# Fitting an antibody to a basic patch on YiaG

How does an antibody grip a surface that mixes flexible, positively charged arginines and lysines with asparagines, prolines and exposed loop backbone? Burying polar groups strips away their water, a cost that new partners have to repay. That is the problem at this site on YiaG, a DNA-binding transcriptional regulator from Rhodocyclus tenuis.

Target sequence: MKSINAKTVSGADALALRREKKLNQAQFWGPIGVTQSGGSRYENGRNLPKPIRLLLAIAHGSEADSKKAVAQIRGEAS

Starting antibody Fv: VH: EVQLLESGGGLVRPGGSLRLSCAASEFSISNDLLVWVRQAPGKGLEWVSAISPNGGYTYYADSVKSRFTISRDNSKNTLYLQMNSLRAEDTAVYYCARIPYGSDQAPALWGRGTLVTVSS VL: QSVLTQPPSVSAAPGQKVAVSCSGSSSNIGLYHVSWYQQLPGTAPKLLIYDDDSRASGIPDRFSGSKSGTSATLGITGLQTGDEADYYCGTSDYSLDANVFGGGTRLTVL

Modelled complex:
């Protein structure tokens, strides 16, 4: 499974990851509260805001990616 | 050399039209977000328009919506901006630029610009 | 009247250092990465910094970027006369649903 860096993950990276996981847009974006149309815009070049980058790491990243993102949100040392 | 080159600028009267071209050399634009940025004389930079790699999503600044149309032809390695109903405030140098894959909307390669003058 | 505020001008002597500020809000710098551009007189803009603090290819390490809260800063050390230019910050804005530039800062090297 490909790791996700919450600092740098892009919409293009999200598209690639979604296709690797063989998920449709509703399946991929829905768990983090993004509509299908919102997800499509991100995949096509709309910049990901910081909360969405963090949620992508938590929802679709490795356990290590998720722990790192949670630690960042909680203000713990990386 | 790897470059973007704008053309099609010139002098036009208010209400007129121009079509700008931006040709890429020695790289393929097929995977890039492409943008137009303009700069009025003595002023700062202004985002004008953007288009996704497959052309499926476009962005326009409010000041140009319905008057300008961005398009791309990946087989000709070229970006276009159709400008209709031109106004004096559209007078600017128009730059094309590319945002490479994985970049957060930061235009990395810029053309040298083409001047559009809208005057009576 | 950009949502990103930059000082109109800054100056310093050759060999010195300078900081160029970019003040935004929670709808822009607080949510999105900041980039910095140099525009030498009569030329196109050139990307200096992306992702808040990453230097673009070929940019010397005397150029640096940083971000704190809703403000960003471009630092330039070892000033050279060739650094005399206009400098712009750029980012996205959630409320405008748009990409924006700051108004620009003219650096004079005296």

All structures and binding changes here come from computation, and none has been measured. Numbering is sequential along each chain; antibody residues are marked VH or VL, and unmarked residues are YiaG's. Each round mutates the parent, the best design so far, and is compared with it.

## The loops around Asn47

Round 1. What happens with VH L33Q, VL S92D and VL D97Q? VH Leu33 grazes Asn44 and Gly45, while in CDR-L3, VL Ser92 hydrogen-bonds to Asn47 and VL Asp97 forms salt bridges with Arg41 and Arg46.

Result: Predicted binding is improved, and this becomes the parent. VL Asp92 keeps the Asn47 bond, VL Gln97 hydrogen-bonds to Arg46, and VH Gln33 makes only light contact. The salt bridges are gone, as is a bond from VH Gln105 to the Gly45 backbone, so the contacts do not explain the gain.

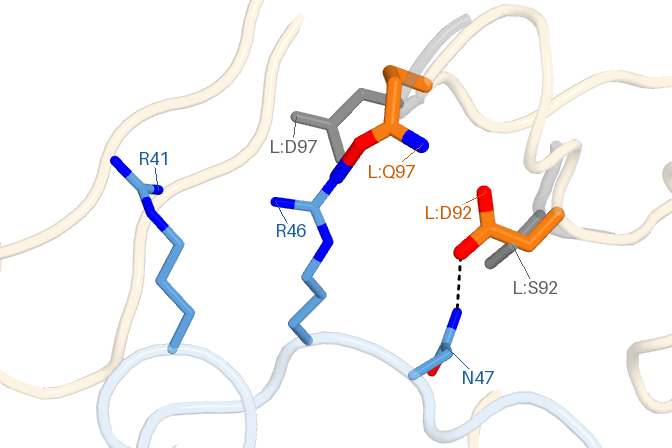
VL D97Q and S92D beside Arg41, Arg46 and Asn47, with old side chains gray, new ones orange and target residues blue. In every panel, a dashed line is a polar contact in that particular model; some don't hold up in repeat predictions, and the text doesn't count them.

Round 2. What do VH Q105P and VL N99D do? Both original residues brush Asn47, and VH Gln105 also skims Ser10.

Result: The modelled interface deteriorates sharply, leaving no reliable binding arrangement. Proline may restrict CDR-H3, or the added acid may be poorly placed; the pair cannot be separated.

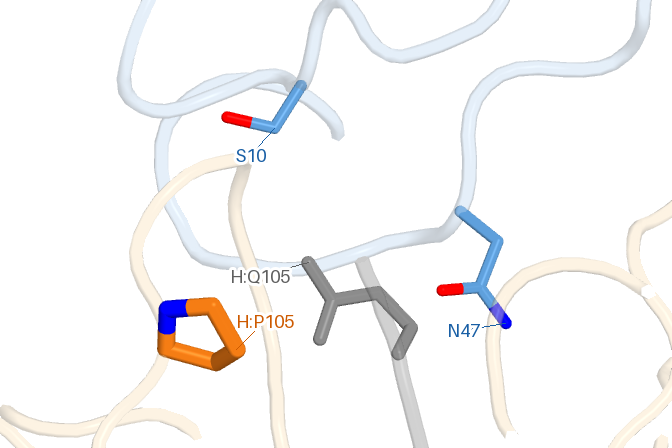
VH Q105P near Ser10 and Asn47, overlaid on the parent's pose.

Round 3. How do VH Y57W, VL L31M and VL Y32G fare? VH Tyr57 hydrogen-bonds to Ser40 and lies against it, Arg41 and Asn44. In CDR-L1, VL Leu31 touches Pro51 and bonds through its backbone to Lys50 and Arg53, while VL Tyr32 covers Asn47, Leu48 and Pro49.

Result: Predicted binding is greatly reduced, and the antibody's placement becomes uncertain. Exchanging a broad ring for glycine plausibly removes packing and loosens the loop, though the other mutations may contribute.

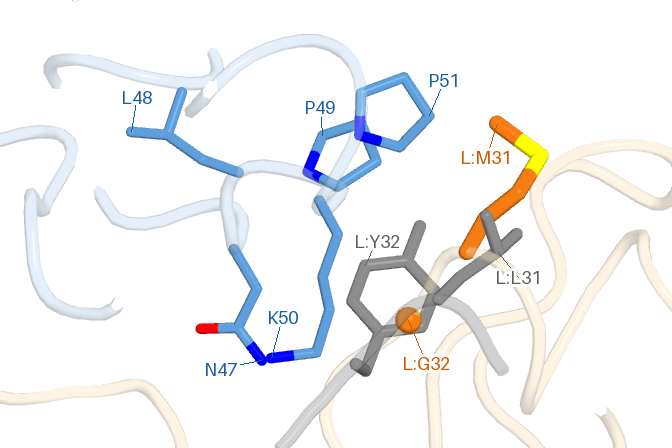
VL L31M and Y32G along Asn47 to Pro51.

Round 4. What about VH Y101L, VH D104W and VL Y32H? VH Tyr101 rests on Ala12, VH Asp104 has no lasting contact, and VL Tyr32 spans Asn47 to Pro49.

Result: The set is predicted to be very harmful, with no dependable complex to inspect. Histidine may cover the loop less well than tyrosine, but the CDR-H3 changes could equally be responsible.

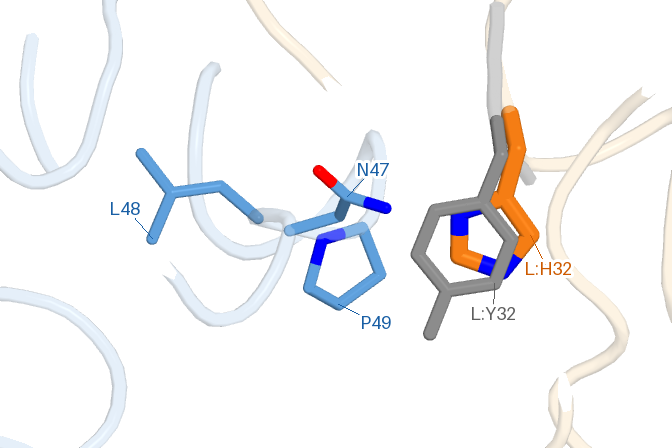
VL Y32H beside Asn47, Leu48 and Pro49, overlaid on the parent's pose.

Round 5. What follows from VL L31D, A56P and D92M? VL Leu31 meets Lys50, Pro51 and Arg53, VL Ala56 has no steady partner, and VL Asp92 bonds to Asn47.

Result: Predicted binding is strongly reduced, and no clear pose emerges. Charge beside the nonpolar Pro51 and the loss of a polar partner for Asn47 are both possible causes.

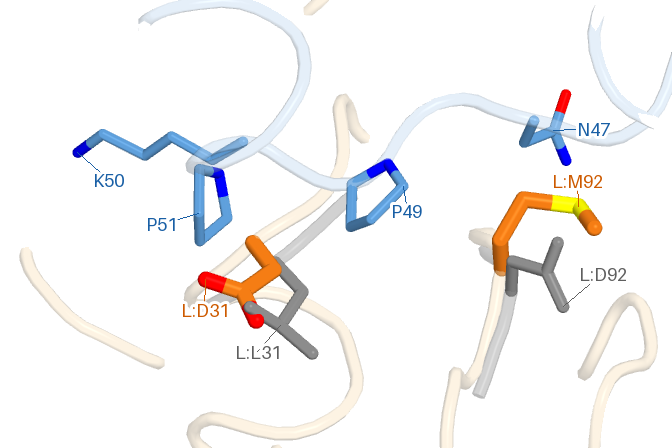
VL L31D and D92M near Asn47 and Pro49 to Pro51, overlaid on the parent's pose.

Round 6. What if VH Q33A accompanies VL D92S? VH Gln33 lightly touches Asn44 to Arg46, and VL Asp92 hydrogen-bonds to Asn47.

Result: The modelled interface deteriorates severely, and its contacts cannot be trusted. Either mutation could account for that.

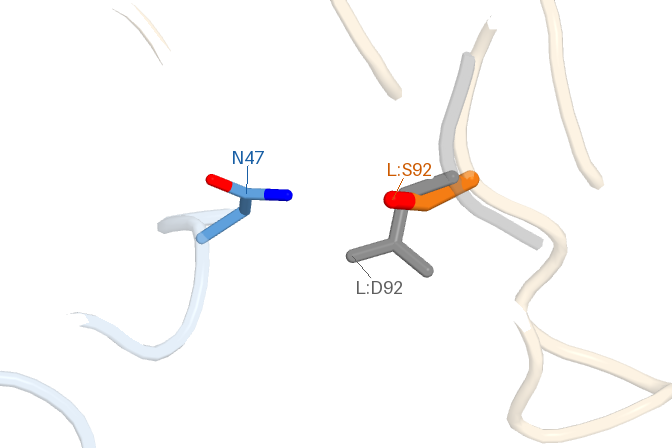
VL D92S beside Asn47, overlaid on the parent's pose.

Round 7. And VL D92S alone, returning this partner of Asn47 to serine?

Result: It is predicted to be very harmful by itself, again without a settled pose. The starting design also has this serine, but alongside VL Asp97. Here neither position is acidic, which suggests that CDR-L3 needs a negative charge near the target's arginines.

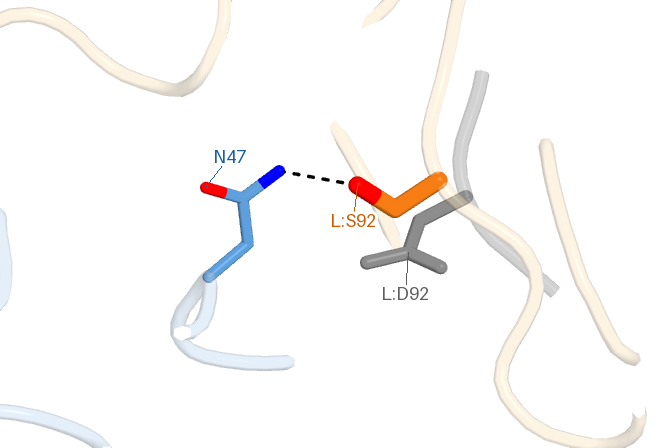
VL D92S next to Asn47.

## The CDR-H2 and CDR-L1 flanks

Round 8. What does VH Y59W do in CDR-H2, where the tyrosine just reaches Arg41 and Arg46?

Result: Predicted binding is reduced. The tryptophan lies against Arg46 and VH Gln33 gains a bond to the Gly45 backbone, but VL Asp53 loses a salt bridge with Lys7. In this parent, fitting the larger ring may shift the antibody at the other flank's expense.

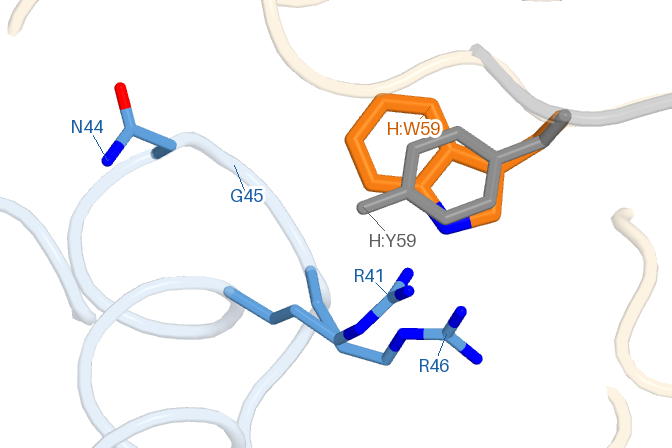
VH Y59W with Arg41, Asn44, Gly45 and Arg46.

Round 9. How does CDR-L1 respond to VL L31D, Y32H and H33M? VL Leu31 and VL Tyr32 line Asn47 to Pro51, while VL His33 bonds to the Lys7 backbone and leans on Lys7 and Arg53.

Result: The modelled interface deteriorates greatly, with no well-defined docking. Changing three contacting neighbors probably disturbs both packing and hydrogen bonding, though their individual shares are unknown.

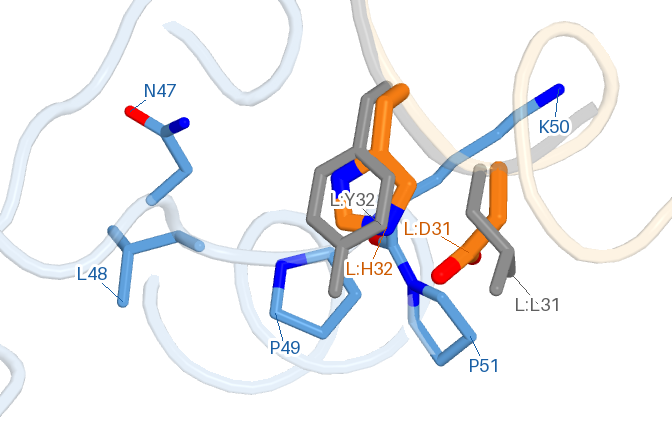
VL L31D and Y32H along Asn47 to Pro51, overlaid on the parent's pose.

Round 10. What about VH Y59Q, which puts a flexible amide in place of the ring grazing Arg41 and Arg46?

Result: The mutation is predicted to be harmful. The glutamine finds no stable partner. VH Asn54 gains a bond to Asn44, and VH Tyr57 gives up its Ser40 bond and packing while gaining contact with Arg46. The lost ring may help position that neighboring tyrosine.

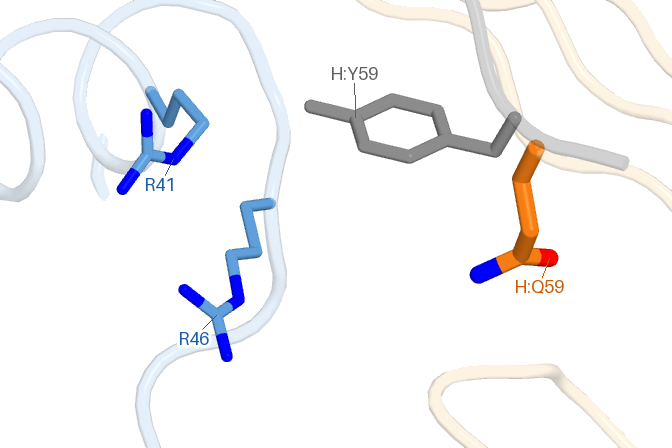
VH Y59Q near Arg41 and Arg46.

## The polar center and its supporting loops

Round 11. What comes of VH S52N, VH I99Q and VL Q97D? VH Ser52 skims Asn44, VH Ile99 has no regular target contact, and VL Gln97 hydrogen-bonds to Arg46.

Result: The modelled interface improves, and all three carry forward. VH Asn52 hydrogen-bonds to Asn44, VL Asp97 regains its salt bridges with Arg41 and Arg46, and VH Gln99 stays off the target. VL Asp92 also pairs with Arg46. In CDR-H3, VH Ser103 meets Thr8 and VH Asp104 meets Asn47, as VH Tyr101 leaves Ala12. Better charge matching and asparagine's longer reach are likely contributors, but neither is isolated.

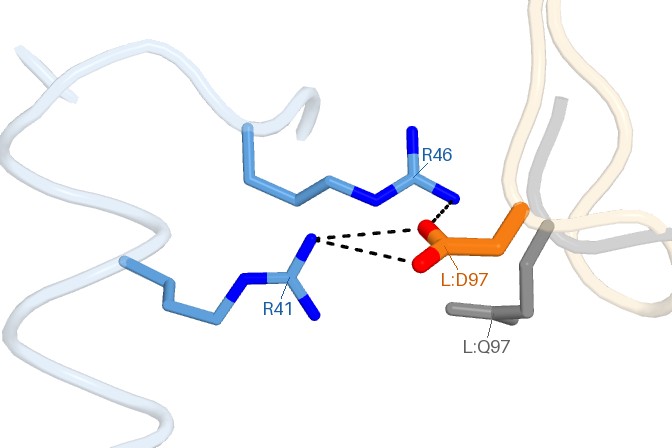
VL Q97D with Arg41 and Arg46.

Round 12. What is the effect of VH A106P, at a CDR-H3 alanine without persistent target contact?

Result: Predicted binding is reduced. The proline has no steady contact either, and VH Ser103 loses its packing against Thr8. A more constrained backbone may reshape the loop.

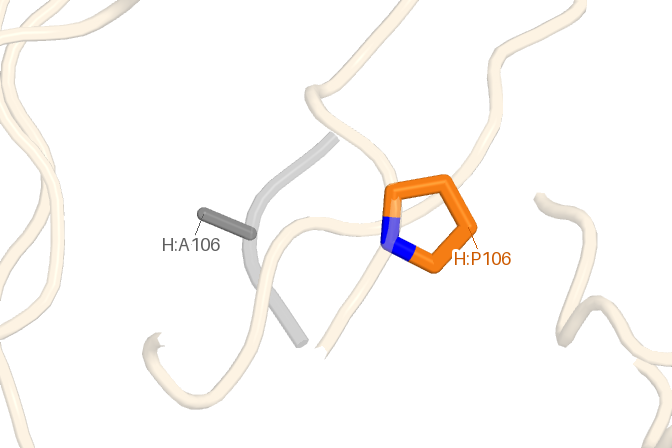
VH A106P, with the parent overlaid on the new pose and no target residue close enough to draw.

Round 13. How do VH N52S, VL Y32N and VL D92T fare? VH Asn52 bonds to Asn44, VL Tyr32 covers Asn47 to Pro49, and VL Asp92 engages Arg46 and Asn47.

Result: Together they are predicted to be very harmful, and no convincing complex forms in the model. Every set replacing VL Tyr32 has done this, hinting that its ring matters, although it never changes alone.

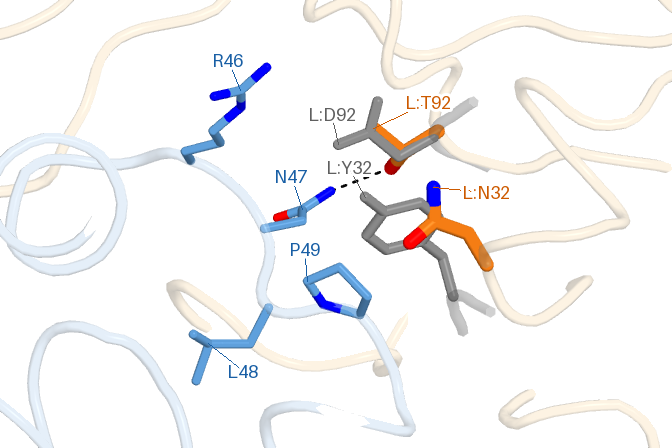
VL Y32N and D92T beside Arg46 to Pro49.

Round 14. What happens with VH P100R and VL S54D, in CDR-H3 and CDR-L2, where neither original residue consistently touches YiaG?

Result: Predicted binding is improved, giving a new parent. Neither new side chain has a steady target partner, so direct contacts offer no explanation. Altered loop flexibility or longer-range electrostatics might be involved.

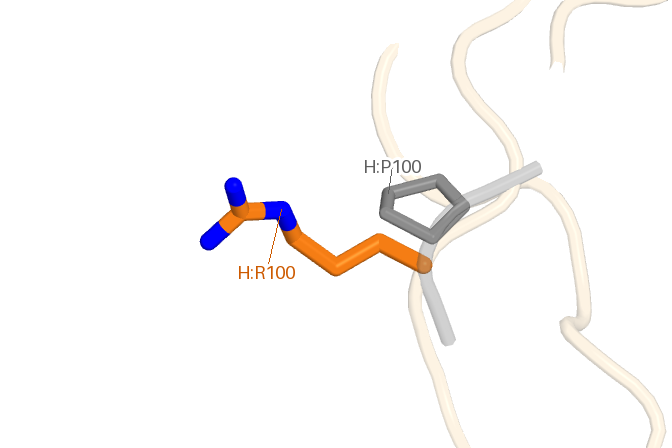
VH P100R, with no target residue near enough to show.

## The face along Ser40 to Asn47

Round 15. What does VH Y57R do, replacing the tyrosine that bonds to Ser40 and rests on Ser40, Arg41 and Asn44?

Result: The modelled interface deteriorates sharply. Arginine retains the hydrogen bond and the contacts with Arg41 and Asn44, losing only the Ser40 packing. That small difference hardly explains so large a drop; positive charge beside Arg41 and the loss of a rigid ring are plausible causes.

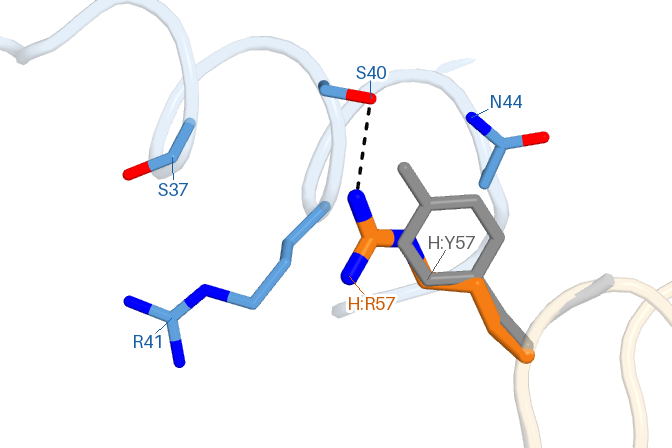
VH Y57R among Ser37, Ser40, Arg41 and Asn44.

Round 16. What about VH Y59I, VL D51W and VL D97A? In this parent, VH Tyr59 bonds to the Asn44 backbone, VL Asp51 grazes Thr8, and VL Asp97 forms a salt bridge with Arg41.

Result: Predicted binding is reduced. VL Trp51 settles against Thr8, but VH Ile59 and VL Ala97 lose touch with YiaG. VH Tyr57 trades its Ser40 bond for packing at Gly45 and Arg46, VH Asn52 gains a bond to the Asn44 backbone, and VH Ser103 leaves Thr8. Removing two acids opposite a basic surface may outweigh the new contacts.

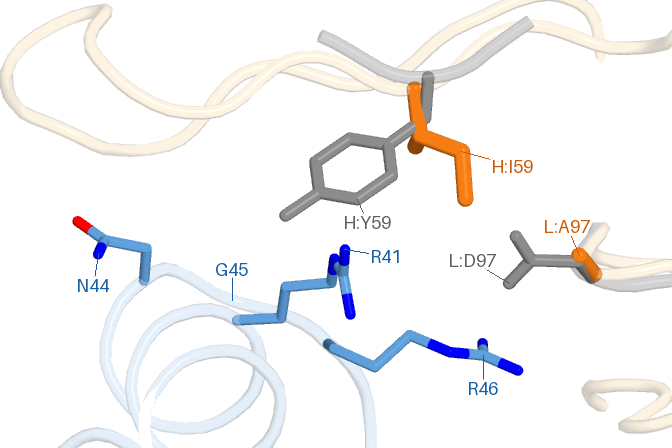
VH Y59I and VL D97A with Arg41 and Asn44 to Arg46.

Round 17. What does VL D92S do in the present parent, where the aspartate hydrogen-bonds to Asn47?

Result: Predicted binding is essentially unchanged, and the parent stays. Serine preserves the Asn47 bond, VH Tyr59 gains contact with Gly45, and VL Asp97 loses its Arg41 salt bridge. Unlike in round 7, VL Asp97 still supplies negative charge, which may be why serine is tolerated.

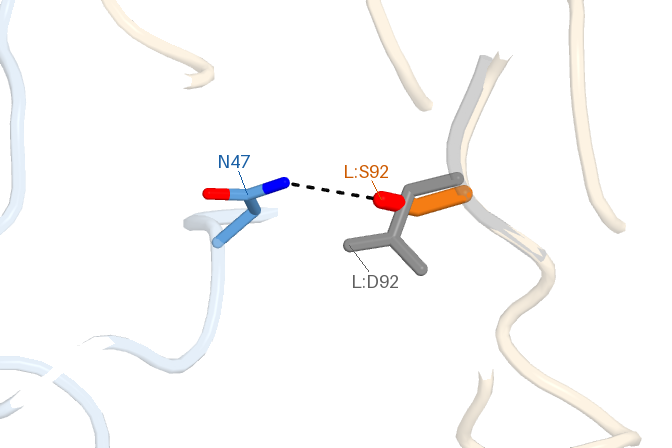
VL D92S facing Asn47.

Round 18. How does VH Y59W fare in this parent, whose tyrosine bonds to the Asn44 backbone?

Result: It is predicted to be helpful and is kept. The tryptophan lies over Gly45 and Arg46, while VH Asn52 picks up a bond to the Asn44 backbone. The same mutation reduces predicted binding in round 8, when VH position 52 is serine. Asparagine may now replace the bond that tyrosine gives up, though other intervening mutations could matter too.

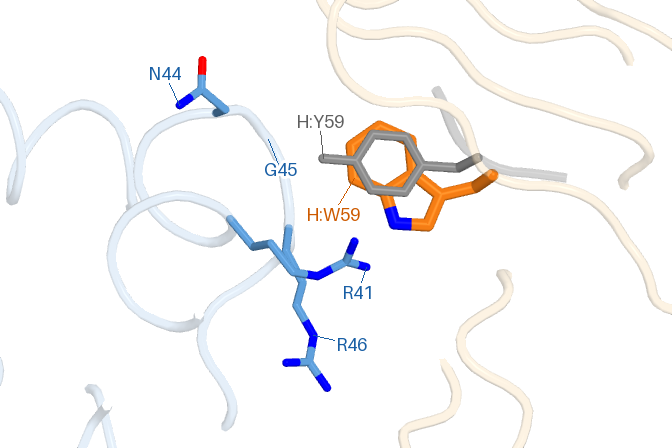
VH Y59W beside Arg41, Asn44, Gly45 and Arg46.

## The whole interface

The round 18 design is the best overall, with a confidently modelled interface and predicted binding greatly improved over the start. It carries VH L33Q, S52N, Y59W, I99Q and P100R, together with VL S54D and S92D.

Final sequence: VH: EVQLLESGGGLVRPGGSLRLSCAASEFSISNDQLVWVRQAPGKGLEWVSAINPNGGYTWYADSVKSRFTISRDNSKNTLYLQMNSLRAEDTAVYYCARQRYGSDQAPALWGRGTLVTVSS VL: QSVLTQPPSVSAAPGQKVAVSCSGSSSNIGLYHVSWYQQLPGTAPKLLIYDDDDRASGIPDRFSGSKSGTSATLGITGLQTGDEADYYCGTDDYSLDANVFGGGTRLTVL

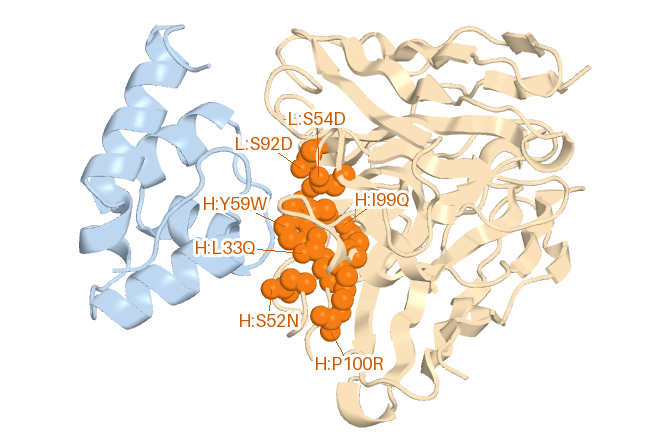
The final complex, with YiaG pale blue, the antibody pale orange and side chains that differ from the start as orange spheres.

The predictions favor an acidic center flanked by aromatic rings. In CDR-L3, that means aspartate at VL 97 facing Arg41 and a small hydrogen-bonding partner for Asn47 at VL 92: aspartate, or serine if VL 97 is acidic. In CDR-H2, they favor VH Tyr57 against Ser40, Arg41 and Asn44, and VH Trp59 over Gly45 and Arg46 in a design where VH Asn52 bonds to Asn44. Across the site, VL Leu31 and VL Tyr32 supply nonpolar and aromatic cover for Asn47 to Pro51, and VL His33 meets Lys7 and Arg53, although support for keeping these comes only from combined mutations.

The same predictions argue against leaving both VL 92 and VL 97 uncharged, putting arginine at VH 57, removing the ring at VH 59 or VL 32, and introducing proline at VH 106 or possibly VH 105.